Substitutions in a nanobody against yeast non-histone chromosomal protein 6

The target is non-histone chromosomal protein 6, a small DNA-binding protein of the HMG-box family from yeasts and related fungi.

Target sequence: MPKAAAKSKTTGKVEKRRAKKDPNAPKRGLSAYMFFANEQRENVREENPGVSFGQVGKILGERWKALSDKQRAPYEAKAAADKKRYEDEKQAYNAEADEEESS

The binder is a 114-residue nanobody, numbered sequentially along its chain and not by an antibody scheme.

Starting sequence: QVQLVESGGGLVQAEGSLRLSCLVSGDISGVDSMGWYRQAPGKQREFVARITSYDIISYADSVRGRFTISKDNSKKTLYLQMGSLQPEDTAVYYCRLKQNLDYWGQGTQVTVSS

Predicted complex (target, then binder):
């Protein structure tokens, strides 16, 4: 323990700093289930008056599992598009951070 | 602008069948879902059946197995096939279409006699 603390003060290399928890960092893409749940939550509440927030989530999960591949496909397409959006934004964000550090 | 006109209601004896139709006029591009709701005397309007633009179908527990929702996009018509009707199914039935706005028809009366 004391040797590890002393070693941590000996900095022989510089690691590339990246902004962590930056509010301008790209948001991760939503999953297919998240697109489905966001779309269907109001319908589930309407169909089941008075049920709790947790029960609505359980119903949404059960319905998601019951969908056919054909019914799931549009949500998978939305998730794929959002993943592409995230990857493009992440690449631009990282390239800007790298360019700023080198200049 | 969207308009909905229900038809097919009437008087039917218990264990009978009816088919409700909902004719949609206007631009139906971008429809999220269509559905059937009902309101019995002295009760609040309740959900019966829904079909989404991705053909996800749901039913109220009270009608599951007896009612079938379907649509015919070429005729711009939503259907509710009602079988094994019981007096408790007596209500005004409404067609609903969700798009940018929420559209409702005028309702059609279904009366099931014992």
């Amino acid at each position: 323990m004391p040797k590890a603390a002393a070693k941590s003060k000996t900095t022989g290399k510089v690691e590339k700093r990246r902004a962590k928890k930056d509010p301008n960092a790209p948001k991760r893409g939503l999953s297919a289930y998240m697109f489905f749940a966001n779309e269907q939550r109001e319908n589930v509440r309407e169909e089941n008056p008075g049920v709790s927030f947790g029960q609505v989530g359980k119903i949404l999960g059960e319905r998601w599992k019951a969908l056919s591949d054909k019914q799931r496909a549009p949500y998978e397409a939305k998730a794929a598009a959002d993943k592409k959006r995230y990857e493009d934004e992440k690449q631009a964000y990282n390239a800007e951070a790298d360019e700023e550090e080198s200049s | 602008q969207v308009q909905l006109v229900e038809s097919g209601g009437g008087l039917v004896q218990a264990e009978g069948s009816l088919r409700l139709s909902c004719l949609v006029s206007g631009d139906i591009s971008g429809v999220d879902s269509m559905g059937w709701y009902r309101q019995a005397p002295g009760k609040q309007r309740e959900f019966v059946a829904r079909i989404t633009s991705y053909d996800i179908i749901s039913y109220a527990d009270s009608v599951r197995g007896r009612f079938t929702i379907s649509k015919d996009n070429s005729k711009k018509t939503l259907y509710l096939q009602m079988g094994s009707l019981q007096p408790e199914d007596t209500a005004v039935y409404y067609c609903r279409l969700k798009q940018n706005l929420d559209y409702w028809g005028q309702g059609t009366q279904v009366t099931v006699s014992s």

The site is mostly helical. One stretch of the target presents Phe36, Glu39, Gln40, Asn43, Glu46 and Glu47, and the rest comprises Arg63, the loop residue Leu67, Gln71, Pro74, Tyr75 and Lys78. At the outset, the binder's CDR2 makes most of the contacts, joined by framework residues Tyr37 and Phe47 and CDR3 residues Arg96 and Lys98. All structures and effects here are predictions from a structural model, and none has been verified by experiment. Each design is compared with its parent, the best design up to that point.

With Arg50Lys in CDR2, the modelled interaction gets much weaker. The binder's Arg50 lies against target Asn43 and Glu47 and forms salt bridges with Glu46 and Glu47. With lysine, the model cannot place the binder reliably. The positive charge is retained, so arginine's reach and its broad, hydrogen-bonding guanidinium group probably matter.

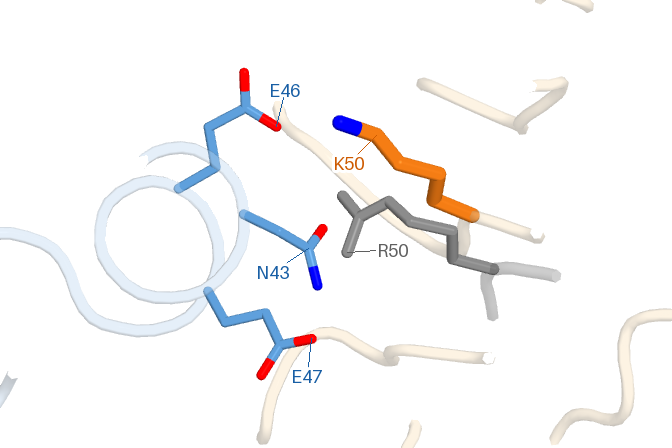
Arg50Lys beside target Asn43, Glu46 and Glu47, with the old side chain in gray, the new one in orange and target residues in blue. Dashes in these pictures mark polar contacts in a single prediction; the discussion ignores those that don't recur across predictions.

Tyr54His, also in CDR2, leaves the prediction about level. Tyrosine rests on target Pro74 and Tyr75, while histidine keeps only Pro74. A smaller ring against the proline appears to be enough, but with no gain the parent stays.

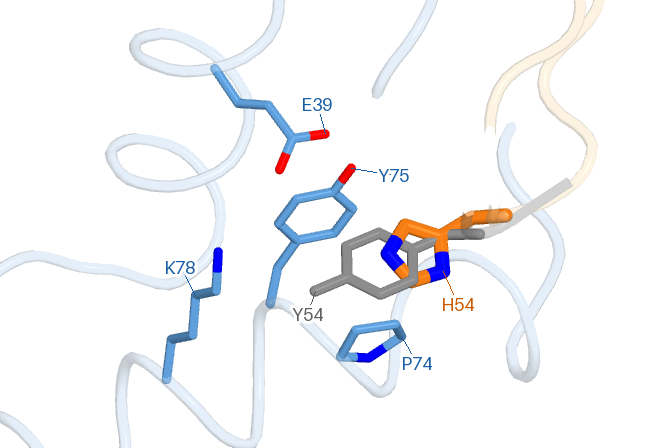
Tyr54His with target Glu39, Pro74, Tyr75 and Lys78.

Arg50Thr comes out behind in the prediction. Threonine is short and neutral, so it cannot reproduce arginine's salt bridges to target Glu46 and Glu47, and no dependable binding arrangement emerges.

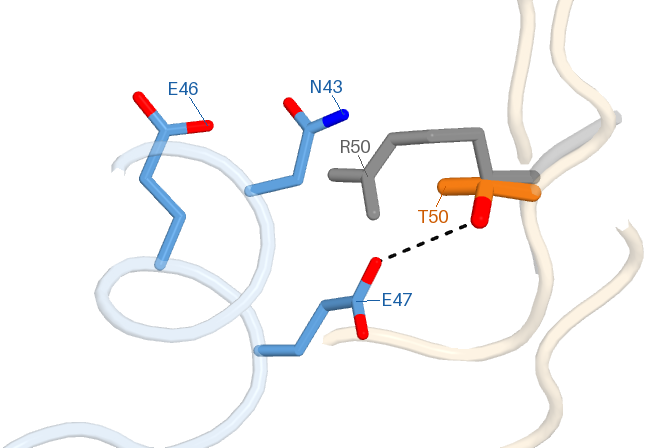
Arg50Thr with target Asn43, Glu46 and Glu47.

Ser58Gly in CDR2 makes the modelled interaction stronger. Serine hydrogen-bonds to target Glu47, which glycine only grazes. Elsewhere, binder Phe47 gains contact with target Glu46, and binder Ile56 with target Phe36. Removing the side chain may let the neighbouring residues settle closer, repaying the lost hydrogen bond. This design becomes the parent.

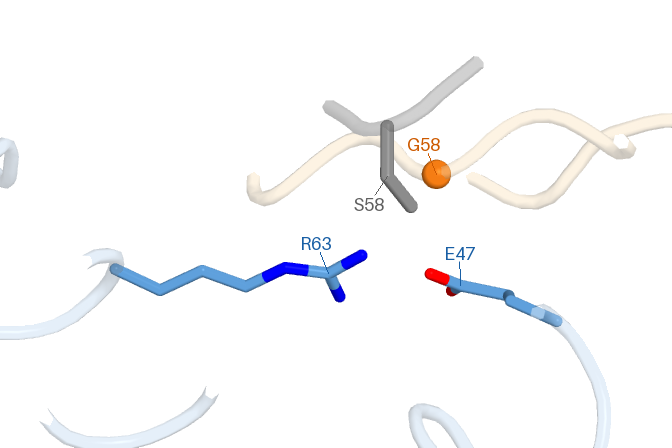
Ser58Gly with target Glu47 and Arg63.

Arg50Asn falls far behind that parent in the prediction. Arginine here hydrogen-bonds to target Asn43 and pairs with both Glu46 and Glu47, whereas asparagine hardly reaches Asn43 or Glu47. Binder Tyr37 and Phe47 also lose Glu46. Binder Lys98 picks up Asn43 and Glu46, and Tyr54 meets target Glu39, but these contacts evidently do not compensate.

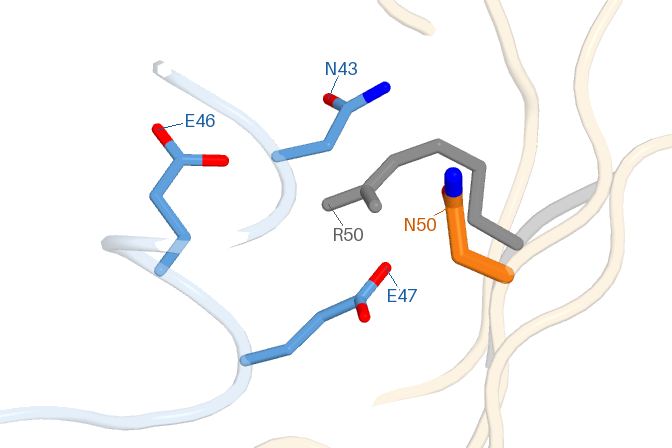
Arg50Asn with target Asn43, Glu46 and Glu47.

Gly58Lys greatly weakens the modelled interaction. Glycine sits at the edge of contact with target Glu47, and lysine leaves the binder without a credible placement. Although its charge would suit a glutamate, the long side chain may lack room or be repelled by target Arg63 nearby.

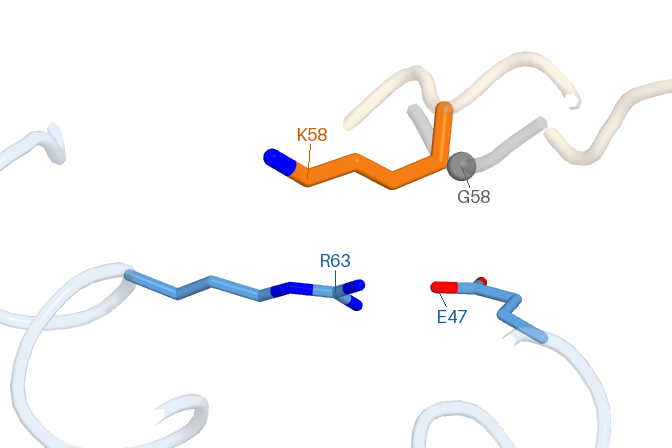
Gly58Lys with target Glu47 and Arg63.

Tyr59His, at the end of CDR2, makes no real difference to the prediction. Both rings have only marginal contact with target Glu47, so there is little to gain or lose.

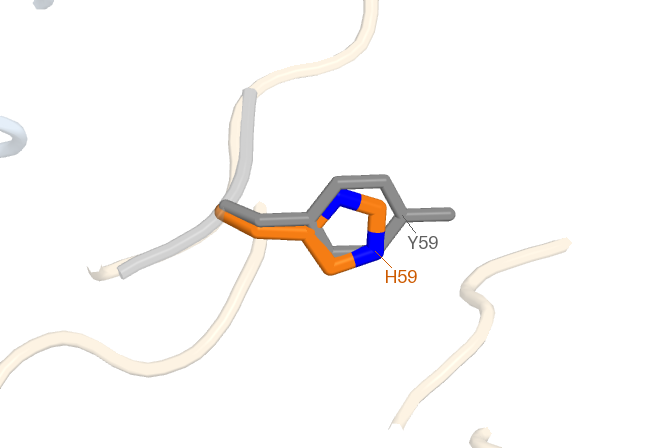
Tyr59His, with no target residue near enough to be shown.

Ser53Lys in CDR2 comes out ahead in the prediction and is carried forward with Gly58. Neither serine nor lysine makes a persistent contact with the target, so the contacts do not explain the gain. Longer-range attraction to the acidic helix is one possibility.

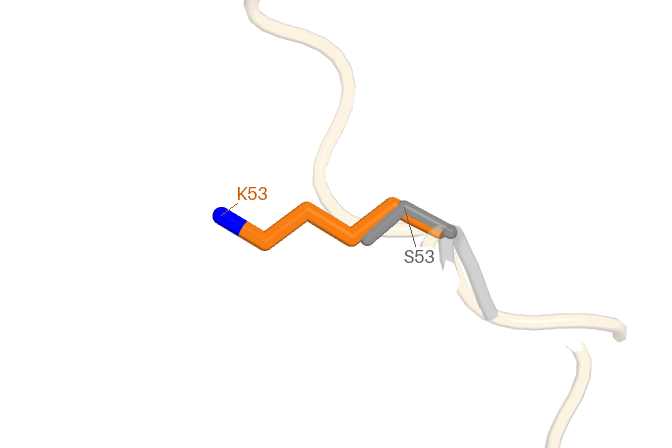
Ser53Lys, with no target residue near enough to be shown.

Under Arg50Gln, the modelled interaction gets weaker. Glutamine lies against target Asn43 and Glu47 and hydrogen-bonds to Glu47, but it cannot make arginine's salt bridges. Binder Lys98 again takes up Asn43 and Glu46, while Tyr37 and Phe47 lose their packing against Glu46. A long, neutral polar side chain seems to do only part of arginine's job.

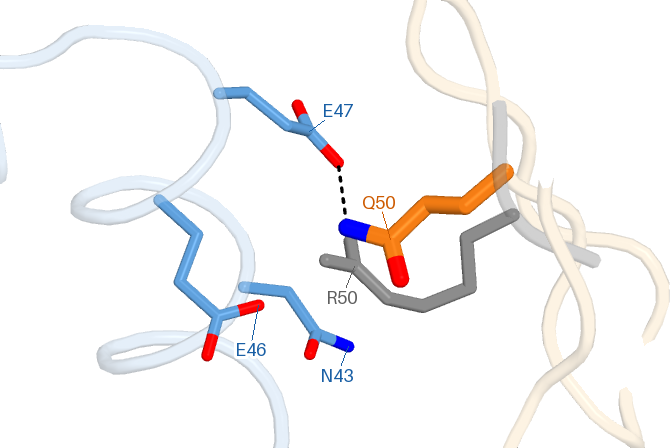
Arg50Gln with target Asn43, Glu46 and Glu47.

Thr52Tyr in CDR2 strengthens the modelled interaction. Threonine only brushes target Gln40 and Asn43, while tyrosine lies across Asn43 and Glu47 and hydrogen-bonds to Glu47. A broad ring with a polar tip plausibly suits this exposed helix face. Binder Lys53 now forms a salt bridge with target Glu39, though it also nears the like charge of Lys78, and binder Tyr54 gains a backbone hydrogen bond to Gln71. In exchange, binder Tyr37 and Phe47 stop packing against Glu46, and Arg50 against Asn43. The parent now carries Tyr52, Lys53 and Gly58.

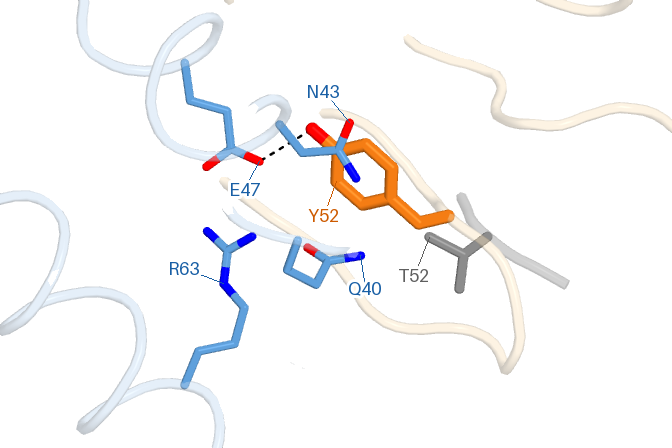
Thr52Tyr with target Gln40, Asn43, Glu47 and Arg63.

Tyr54Asn ends up behind in the prediction. The backbone hydrogen bond to target Gln71 survives, but contact with both Pro74 and Tyr75 is gone, and moving binder Lys53 away from target Lys78 does not make up for it. Since histidine kept Pro74 and was tolerated in an earlier parent, a ring against that proline is probably what counts.

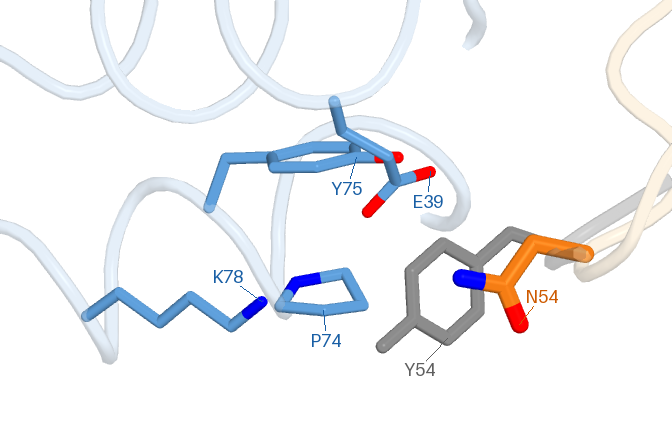
Tyr54Asn with target Glu39, Pro74, Tyr75 and Lys78.

With Ile56Phe in CDR2, the modelled interaction is much weaker. Isoleucine nestles among target Phe36, Arg63, Leu67 and Tyr75, a largely hydrophobic patch. Phenylalanine keeps Phe36 and Leu67 and reaches Gln40, but loses Arg63 and Tyr75, and binder Asp55 loses its backbone hydrogen bond to Gln71. The larger, rigid ring probably fits poorly and displaces the loop.

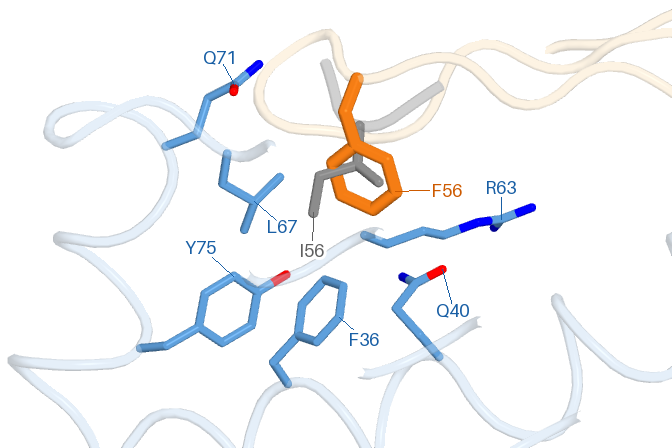
Ile56Phe with target Phe36, Gln40, Arg63, Leu67, Gln71 and Tyr75.

Asp55Leu in CDR2 is about even with the parent in the prediction. Both residues make the backbone hydrogen bond to target Gln71, which suggests that the acidic side chain is dispensable. Binder Lys53 loses both its salt bridge to Glu39 and its unfavourable approach to Lys78, changes that may offset each other.

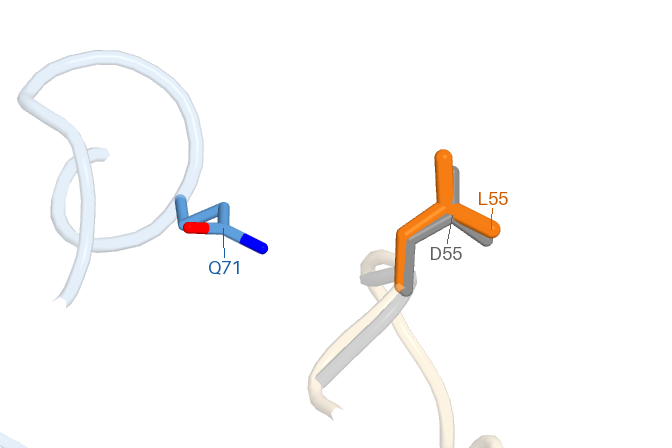
Asp55Leu with target Gln71.

Asp55Ile comes out far behind in the prediction. Where aspartate supports the bond to target Gln71, isoleucine yields no trustworthy complex. Leucine was tolerated, so hydrophobicity is an unlikely cause. Isoleucine branches right beside the backbone, which may disfavour the shape this loop needs.

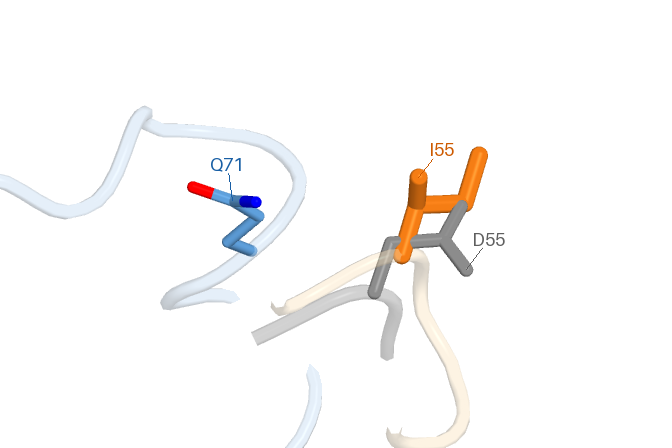
Asp55Ile with target Gln71.

Arg96Ser in CDR3 leaves the modelled interaction essentially unchanged. Arginine's salt bridge to target Glu46 disappears, serine makes no lasting contact, and binder Arg50 also loses its bridge to Glu46. Pairing with that glutamate therefore seems to contribute little in this parent.

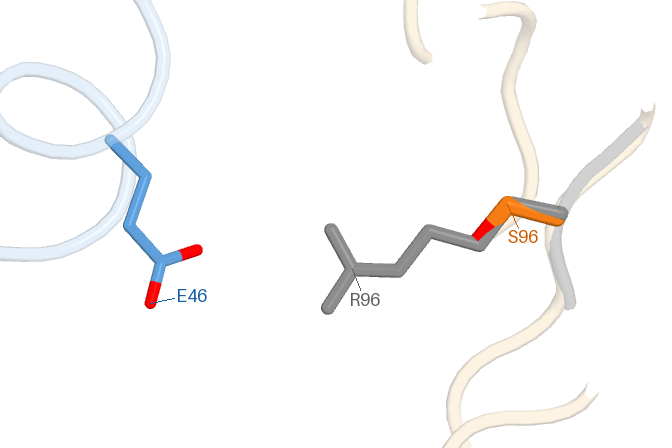
Arg96Ser with target Glu46.

Asp55Glu neither helps nor hurts in the prediction. Glutamate keeps the charge and the backbone hydrogen bond to target Gln71. Like aspartate and leucine, it has no branch next to the backbone.

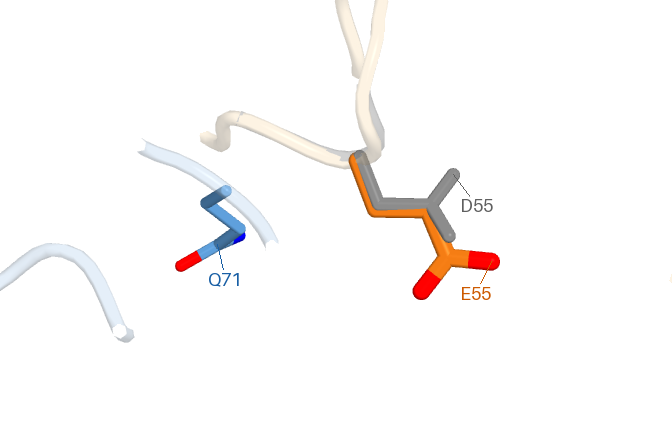
Asp55Glu with target Gln71.

For Ile57Val in CDR2, the predicted result is much the same as the parent's. Either side chain only skims target Arg63, so trimming one carbon changes little at the interface.

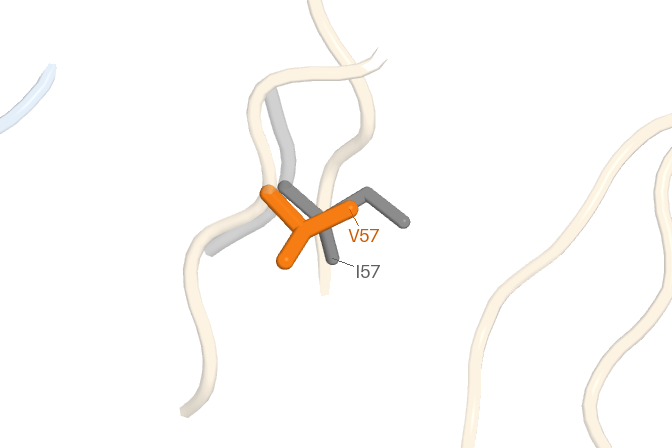
Ile57Val, with no target residue near enough to be shown.

Arg96Tyr also holds level in the prediction. The salt bridge to target Glu46 is lost, and tyrosine finds no stable contact in its place. Together with the serine result, this suggests that position 96 is permissive.

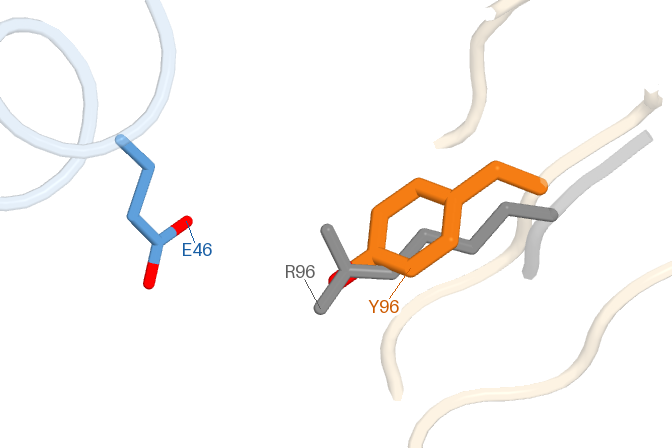
Arg96Tyr with target Glu46.

Tyr52Asp makes the modelled interaction weaker. Aspartate hydrogen-bonds to target Gln40 but gives up tyrosine's contacts with Asn43 and Glu47, and binder Lys53 loses its salt bridge to Glu39. Binder Tyr37 and Phe47 regain Glu46 and Arg50 regains Asn43, without rescuing the design. A short acidic side chain covers less surface and is probably unwelcome among the target's glutamates.

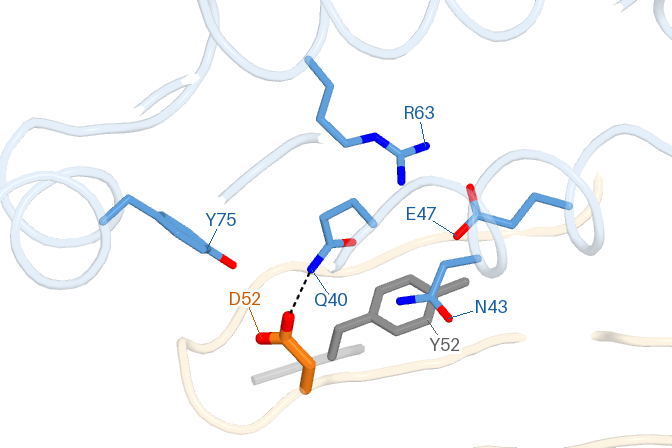
Tyr52Asp with target Gln40, Asn43, Glu47, Arg63 and Tyr75.

The best design overall is Thr52Tyr + Ser53Lys + Ser58Gly. It comes out far ahead of the starting nanobody in the prediction, and its interface is modelled with confidence.

Final sequence: QVQLVESGGGLVQAEGSLRLSCLVSGDISGVDSMGWYRQAPGKQREFVARIYKYDIIGYADSVRGRFTISKDNSKKTLYLQMGSLQPEDTAVYYCRLKQNLDYWGQGTQVTVSS

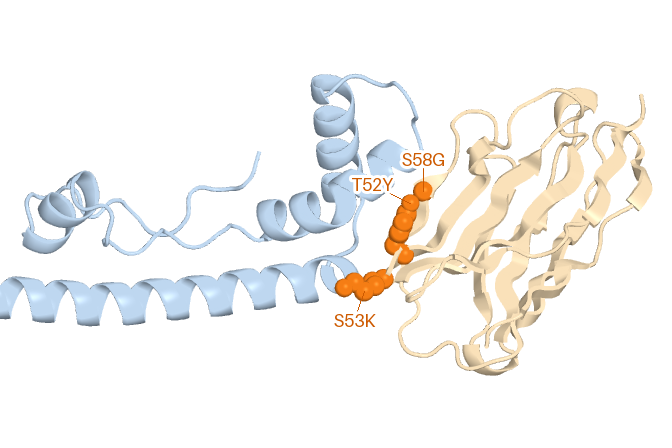
The whole final complex, with the target in pale blue, the binder in pale orange and the side chains that differ from the start as orange spheres.

Against this target, the predictions favor an interface carried by CDR2. Facing the target's Asn43, Glu46 and Glu47, they favor arginine at binder position 50, where all four replacements fell behind in parents that still had Thr52. They also favor tyrosine at 52, covering Asn43 and hydrogen-bonding to Glu47. Lysine is preferred to serine at 53 and can pair with Glu39, although its benefit appeared before that contact did. Glycine is the best of the residues tried at 58.

On the more hydrophobic side of the site, the predictions favor a ring at binder position 54 against target Pro74, and isoleucine at 56 among Phe36, Arg63, Leu67 and Tyr75. Position 55 needs to preserve the backbone hydrogen bond to Gln71, which aspartate, glutamate and leucine all do. Positions 57, 59 and 96 tolerate the substitutions tried but gain nothing from them. The changes the predictions discourage are replacing Arg50, even with lysine, and introducing an acid at 52, asparagine at 54, isoleucine at 55, phenylalanine at 56 or lysine at 58.